# Mutational analysis of a minibinder against a helix-turn-helix domain-containing protein

The target is a helix-turn-helix domain-containing protein from Faecalibacillus intestinalis.

Target sequence: MSDDVRNIFQNNLLKYLKINGKTQTDISRDLNISLTTVSGWYHGINFPRPDKMQLLADYFHVNVEDLIREKNDSSIIESKKEKTIRAIRRASDNMTDEDLDKMIDLLSIAFKEAFNENEK

Starting binder sequence: SSAAARARAAALGFIELLIIVREALPDVFERNPRLRRRFRRIARQALEFFERRGLIDYDRYEEQVLGQ

This is the structural model for those sequences.
């Protein structure tokens, strides 16, 4: 394993944690990975095995290659989450307050249907 | 159990949706405090519901979902 790939991964991990608003503890809890293991990745001490790499890619909504590929100013790879955020922001520019109220109502409905139906 | 694992995955998915909405609409919420309060109420209800069922730690997600 070259030091360049480990450093590239470390930098991407820090970036995607920030973009997604997650901490090392969040990864540990959400993916059921020891905090010691996550900390080792965060500080550039260790490199994840392929199965953990795929879990991280799925967690951040990117491809494995996006975690190990060097970023530059003209080629920032957006996660699916980032694309969704930007799309909603653009759509909201053309929405009335009534439209936005309906969107908030839809969140409440989605919650009730997803978790009332799943409680059986 | 697999039912518990599915319930936790669904809870985390909904939390991620709430975070996406909050991050997409900061200008909307800034200019319309009523909409911000409505969103925060729904989000708080969801986090409390998930915590009561042992699916998440409310304090872990509070800042990401509700903001400062």
């Amino acid at each position: 394993m070259s030091d360049d790939v480990r450093n590239i991964f470390q930098n991407n991990l820090l970036k995607y944690l920030k973009i997604n608003g997650k901490t090392q503890t969040d990864i540990s809890r959400d993916l059921n990975i020891s905090l010691t293991t996550v900390s080792g990745w965060y500080h550039g001490i260790n490199f994840p095995r392929p199965d953990k790499m795929q879990l991280l890619a799925d967690y951040f909504h990117v491809n494995v290659e996006d975690l190990i590929r060097e970023k530059n100013d003209s080629s920032i790879i957006e996660s699916k989450k980032e694309k969704t955020i930007r799309a909603i922001r653009r759509a909201s520019d053309n929405m009335t307050d009534e439209d936005l109220d309906k969107m908030i109502d839809l969140l409440s409905i989605a919650f009730k249907e997803a978790f009332n139906e799943n409680e059986k | 159990s697999s039912a518990a694992a599915r319930a936790r995955a669904a809870a985390l998915g909904f939390i991620e949706l709430l975070i996406i909405v909050r991050e997409a609409l900061p200008d909307v919420f800034e200019r319309n405090p009523r909409l911000r309060r409505r969103f925060r109420r729904i989000a708080r209800q969801a986090l409390e519901f998930f915590e009561r069922r042992g699916l998440i730690d409310y304090d872990r997600y509070e800042e990401q979902v509700l903001g400062q």

All structures and binding outcomes described here are computational predictions, not measurements.

## 1. A24V+F50M

A24V+F50M is predicted to bind much worse than the starting design, which is retained. Originally, A24 in the binder's first helix lies against target I85 and I88, with a backbone hydrogen bond to target R89, while F50 in the second helix meets target F111 and F115. The variant cannot be placed reliably on the target. A branched valine may crowd a space suited to alanine, and methionine may replace an aromatic ring poorly, but the two effects cannot be separated.

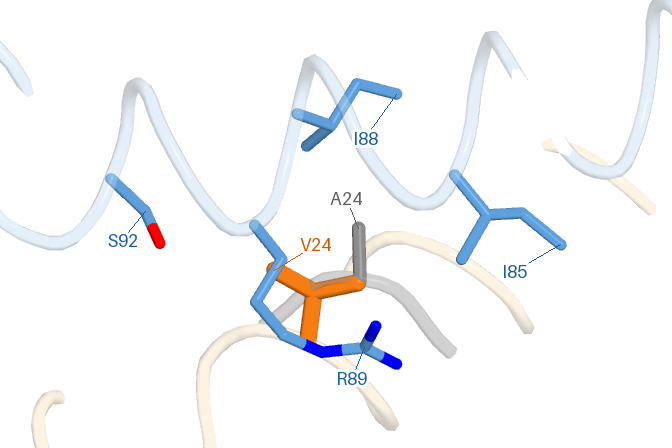
A24V beside target I85, I88, R89 and S92, with the old side chain in gray, the new one in orange and target residues in blue. Only one of the repeated predictions is pictured each time, with dashes for its possible hydrogen bonds; a bond that most other predictions lack is treated as absent in the text.

## 2. A24I+R60M

The calculation strongly disfavors A24I+R60M, and the starting design stays. Position 24 again receives a larger, branched residue, and the binder's third helix loses the charge that pairs R60 with target D26. No dependable binding mode emerges. Together with step 1, this suggests limited room beside target I85 and I88, although neither step changes A24 alone.

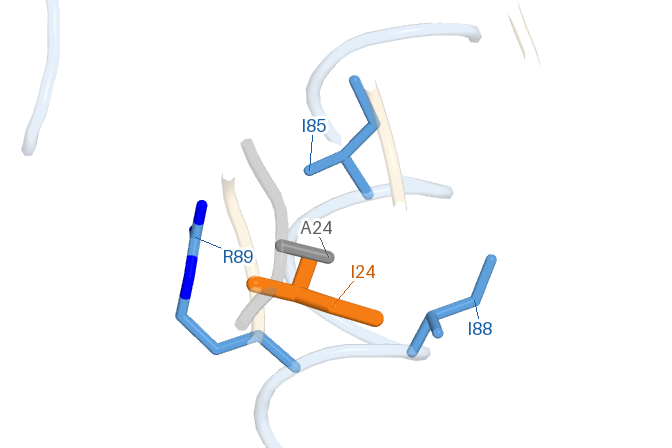
A24I with target I85, I88 and R89.

## 3. F50W

F50W is expected to reduce affinity and is not kept. The original phenylalanine rests against target F111 and F115, whereas the tryptophan variant has no well-defined placement. Aromatic character alone therefore seems insufficient, perhaps because the larger indole ring fits these target rings less well.

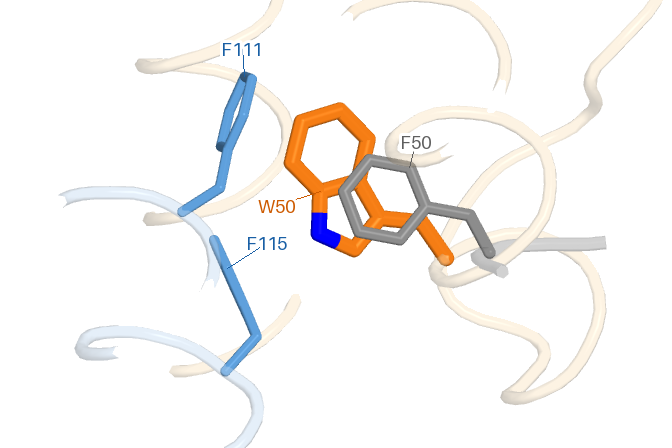
F50W next to target F111 and F115.

## 4. L25F+R60Q

With L25F+R60Q, the binder is predicted to bind worse, so the starting design remains the best design so far. Binder L25, in the first helix, contacts the hydrophobic target residues I88 and M103, and binder R60 forms a salt bridge with target D26. The mutant complex is too uncertain to interpret. Extra bulk at position 25, the lost charge at position 60, or both could be responsible.

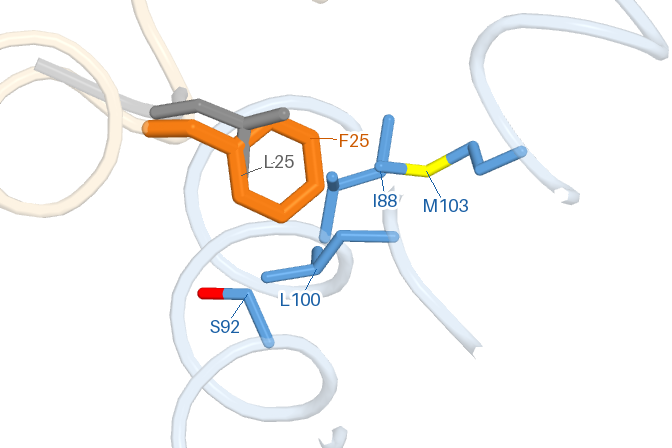
L25F, with the variant overlaid on the earlier design's pose, among target I88, S92, L100 and M103.

## 5. I19E+E23Q

I19E+E23Q is favored by the calculation and becomes the best design so far. Both positions lie in the binder's first helix. Where I19 only grazes target K81, E19 lies against it and forms a salt bridge. Q23 preserves the contact with target I85 and the backbone hydrogen bond to target R89, and binder I20 gains a contact with target T84. Pairing a carboxylate with the lysine is a plausible source of the gain, though removing the charge at position 23 may also contribute.

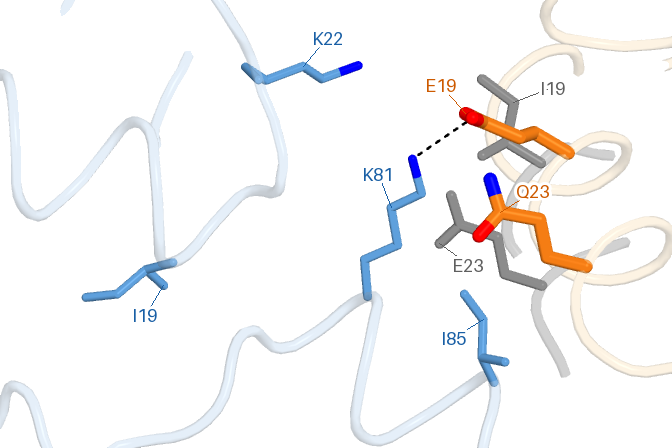
Binder mutations I19E+E23Q with the target's own I19, K22, K81 and I85.

## 6. E19I+F49R

A large drop in affinity is expected for E19I+F49R, and neither mutation is carried forward. Restoring isoleucine removes the salt bridge to target K81, and binder I20 no longer reaches target T84. In the second helix, F49 contacts target F111, F115 and E117. R49 still meets F111 and forms a salt bridge with E117, but loses F115. The new charge pair apparently does not offset these losses, whose separate costs are unknown.

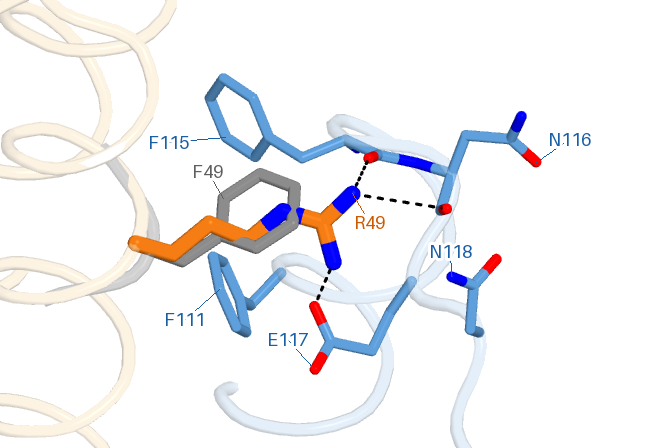
F49R with target F111, F115, N116, E117 and N118.

## 7. I20W

I20W is predicted to bind far worse than the best design so far and is discarded. At this first-helix position, tryptophan touches the same target residues as isoleucine: K81, T84 and I85. Elsewhere, binder F14 loses target A110, and binder E19 loses its close packing against target K81. The bulky ring may shift the helix enough to loosen other parts of the interface.

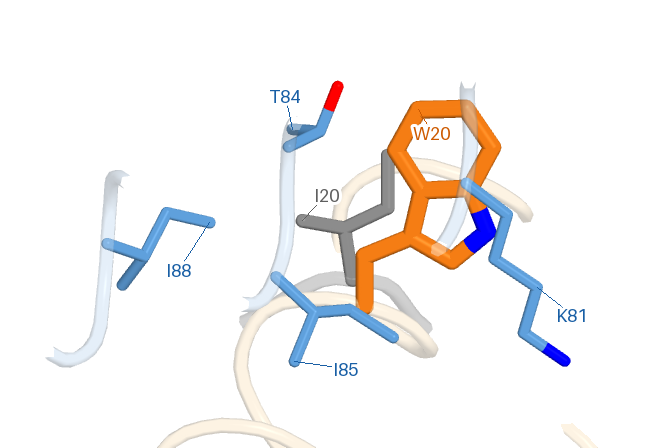
I20W against target K81, T84, I85 and I88.

## 8. F14N+L35Q

F14N+L35Q is heavily disfavored by the calculation, leaving the step 5 design in place. Binder F14, in the first helix, sits against target A110, F111 and F115, while L35 in the second helix meets target L100 and D101. The variant yields no trustworthy complex. Both mutations put polar amides against largely nonpolar surface, which probably sacrifices hydrophobic burial, but neither is tested alone.

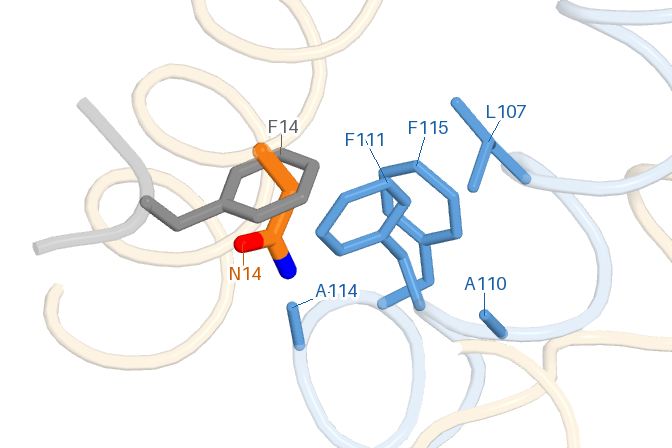
F14N among target L107, A110, F111, A114 and F115.

## 9. N32R

N32R is expected to enhance affinity and is added to the best design so far. In the loop between the binder's first two helices, N32 makes a hydrogen bond to target D97. The longer arginine lies against D97 and forms salt bridges with target D97 and D101. Binder L35 gains contact with target I104 as binder R38 loses it, and binder E19 packs less closely against target K81. Arginine complements this acidic patch, but the benefit could come from the added packing against D97 rather than from charge.

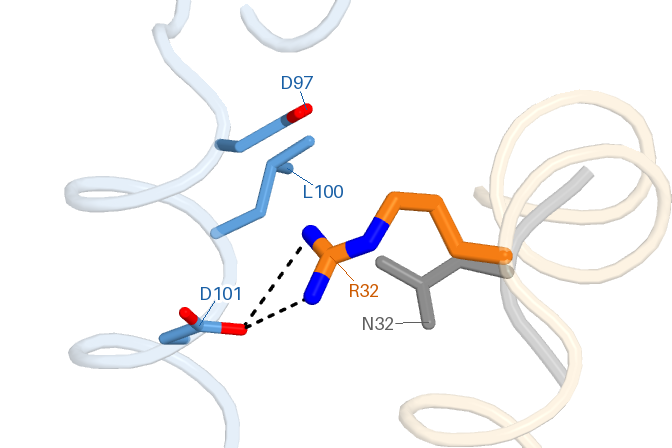
N32R near target D97, L100 and D101.

## 10. V28G+R53V

Much worse binding is predicted for V28G+R53V, so the step 9 design stands. Binder V28, in the first helix, covers target L100, and R53 in the second helix pairs with target E119. The variant's position on the target is unresolved. Glycine removes a hydrophobic side chain and tends to destabilize helices, while valine cannot form a salt bridge; either change could explain the result.

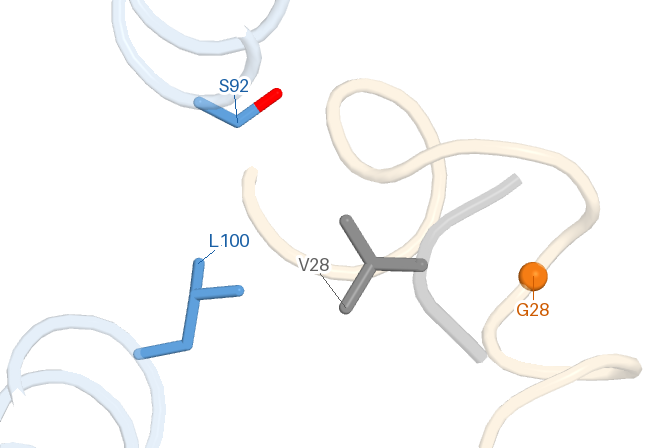
V28G, with the variant superimposed on the earlier design's pose, beside target S92 and L100.

## 11. P26R+D27P

The calculation favors P26R+D27P, and both mutations are carried forward. Neither original residue, late in the binder's first helix, makes a consistent target contact. R26 now forms a salt bridge with target E65, P27 rests against target R89, and binder E19 recovers its packing against target K81. The new contacts may account for the gain, as may the loss of an acidic residue or the shift of the proline by one position. The contribution of each mutation is not isolated.

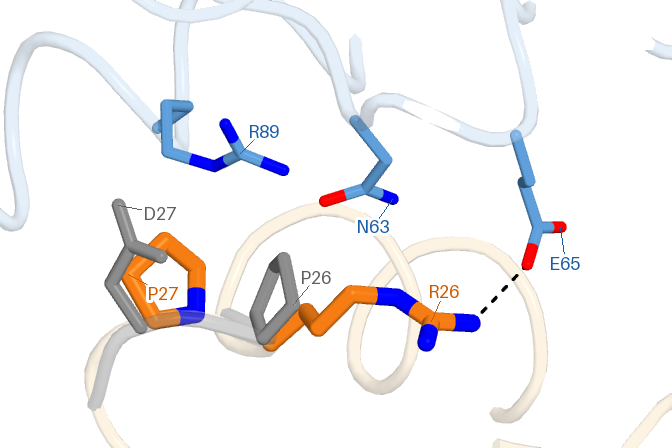
P26R+D27P, with the old binder overlaid on the new pose, near target N63, E65 and R89.

## 12. A46F

A46F is expected to reduce affinity sharply and is rejected. A46, in the binder's second helix, contacts target F111. Phenylalanine keeps that contact and also reaches target S108, yet the salt bridge between binder R26 and target E65 disappears. The large ring may fit only by displacing the binder, so that a local addition costs an interaction elsewhere.

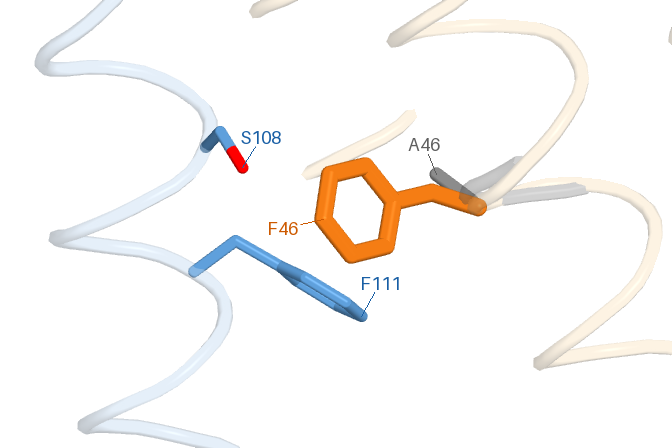
A46F, with the old binder superimposed on the new pose, beside target S108 and F111.

## 13. V21I

V21I leaves predicted binding essentially unchanged, and the step 11 design is retained. V21, in the binder's first helix, only brushes target I104 and L107, and isoleucine makes similarly marginal contact with target I88 and I104. The extra carbon appears to be tolerated without adding useful packing.

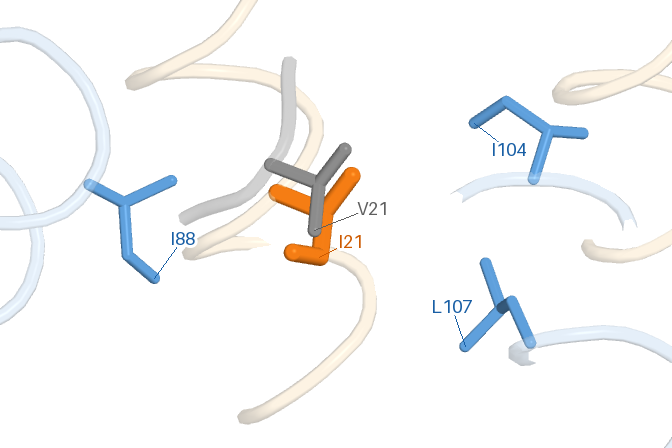
V21I with target I88, I104 and L107.

## 14. R32I

R32I is neither favored nor disfavored by the calculation, so arginine stays. Isoleucine remains against target D97 but gives up the hydrogen bond to its backbone and the salt bridges to target D97 and D101. Nearby, binder R34 gains a salt bridge with target D101, binder L35 moves from target I104 to D101, and binder R38 regains I104. The charge at position 32 thus seems dispensable, perhaps because packing against D97 suffices or because neighboring residues compensate.

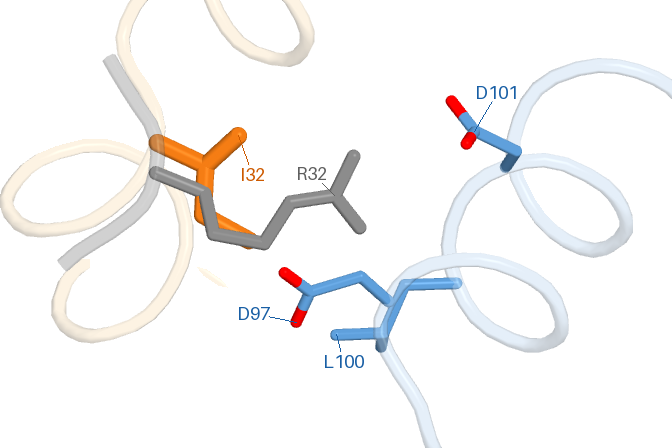
R32I near target D97, L100 and D101.

## 15. A46V

A46V is predicted to bind about as well as the best design so far and is not adopted. Valine contacts target F111 just as alanine does. Read alongside step 12, this suggests that the site accommodates a modest increase in size but not a phenyl ring.

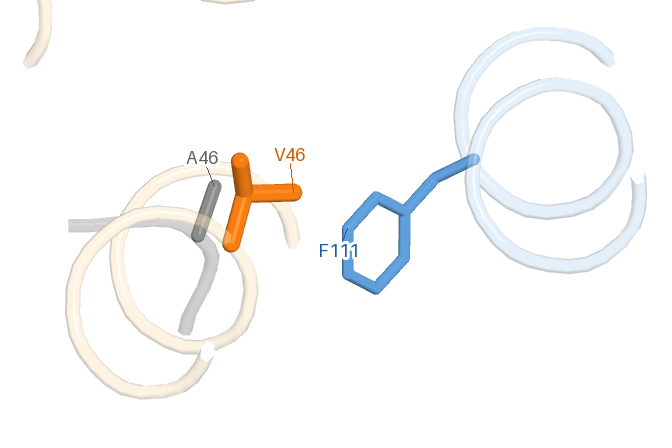
A46V against target F111.

## 16. P27F+R32Y

For P27F+R32Y, predicted binding is far worse, and the pair is dropped. The mutations replace binder P27, which lies against target R89, and binder R32, which engages target D97 and D101. No reliable arrangement of the complex is obtained, so contacts cannot explain the loss. Since isoleucine is tolerated at position 32, lost charge alone is an unlikely cause; aromatic bulk at either site or removal of the proline is more plausible.

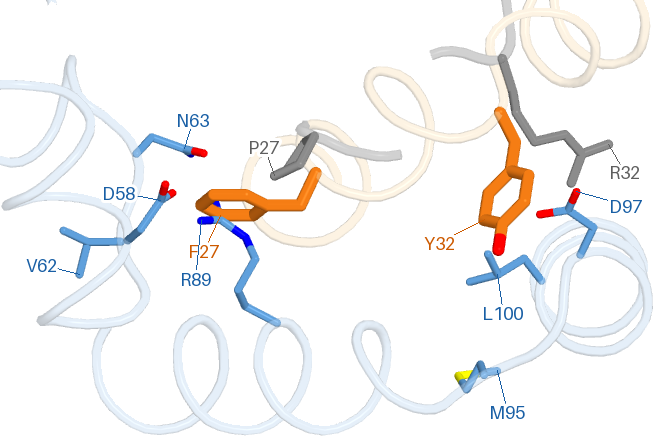
P27F+R32Y, with the variant overlaid on the earlier design's pose, among target residues including R89, M95, D97 and L100.

## Final design and interface preferences

The best design overall is that of step 11, which carries I19E+E23Q+P26R+D27P+N32R. It is predicted to bind much better than the starting design, and its interface is modelled with confidence.

Final binder sequence: SSAAARARAAALGFIELLEIVRQALRPVFERRPRLRRRFRRIARQALEFFERRGLIDYDRYEEQVLGQ

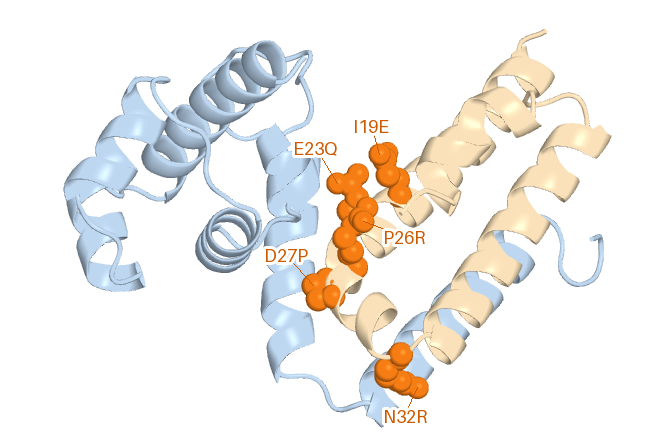
The whole final complex, with the target in pale blue, the binder in pale orange and side chains that differ from the start as orange spheres.

The predictions favor a hydrophobic face formed by the binder's first two helices. Binder F14, F49 and F50 gather around target F111 and F115. Binder L17, L18, L25, V28, F29, L35, F39 and I42 cover the surface formed by target L100, M103, I104 and L107, while binder I20 and A24 sit against target I85. Size appears to matter as much as hydrophobicity: the calculation prefers isoleucine to tryptophan at binder position 20, phenylalanine to tryptophan at 50, alanine or valine to phenylalanine at 46, and probably alanine to branched residues at 24.

Around this core, the favored design matches the target's charges. Binder E19 pairs with target K81, binder R26 with target E65, and binder R31, R32 and R38 with the acidic patch of target D97 and D101, although isoleucine serves about equally well at 32. Binder P27 adds contact with target R89. The predictions argue against added aromatic bulk at positions already in contact, even when it reaches more of the target. Less directly, because the evidence comes from paired mutations, they also argue against polar residues or glycine in the hydrophobic face.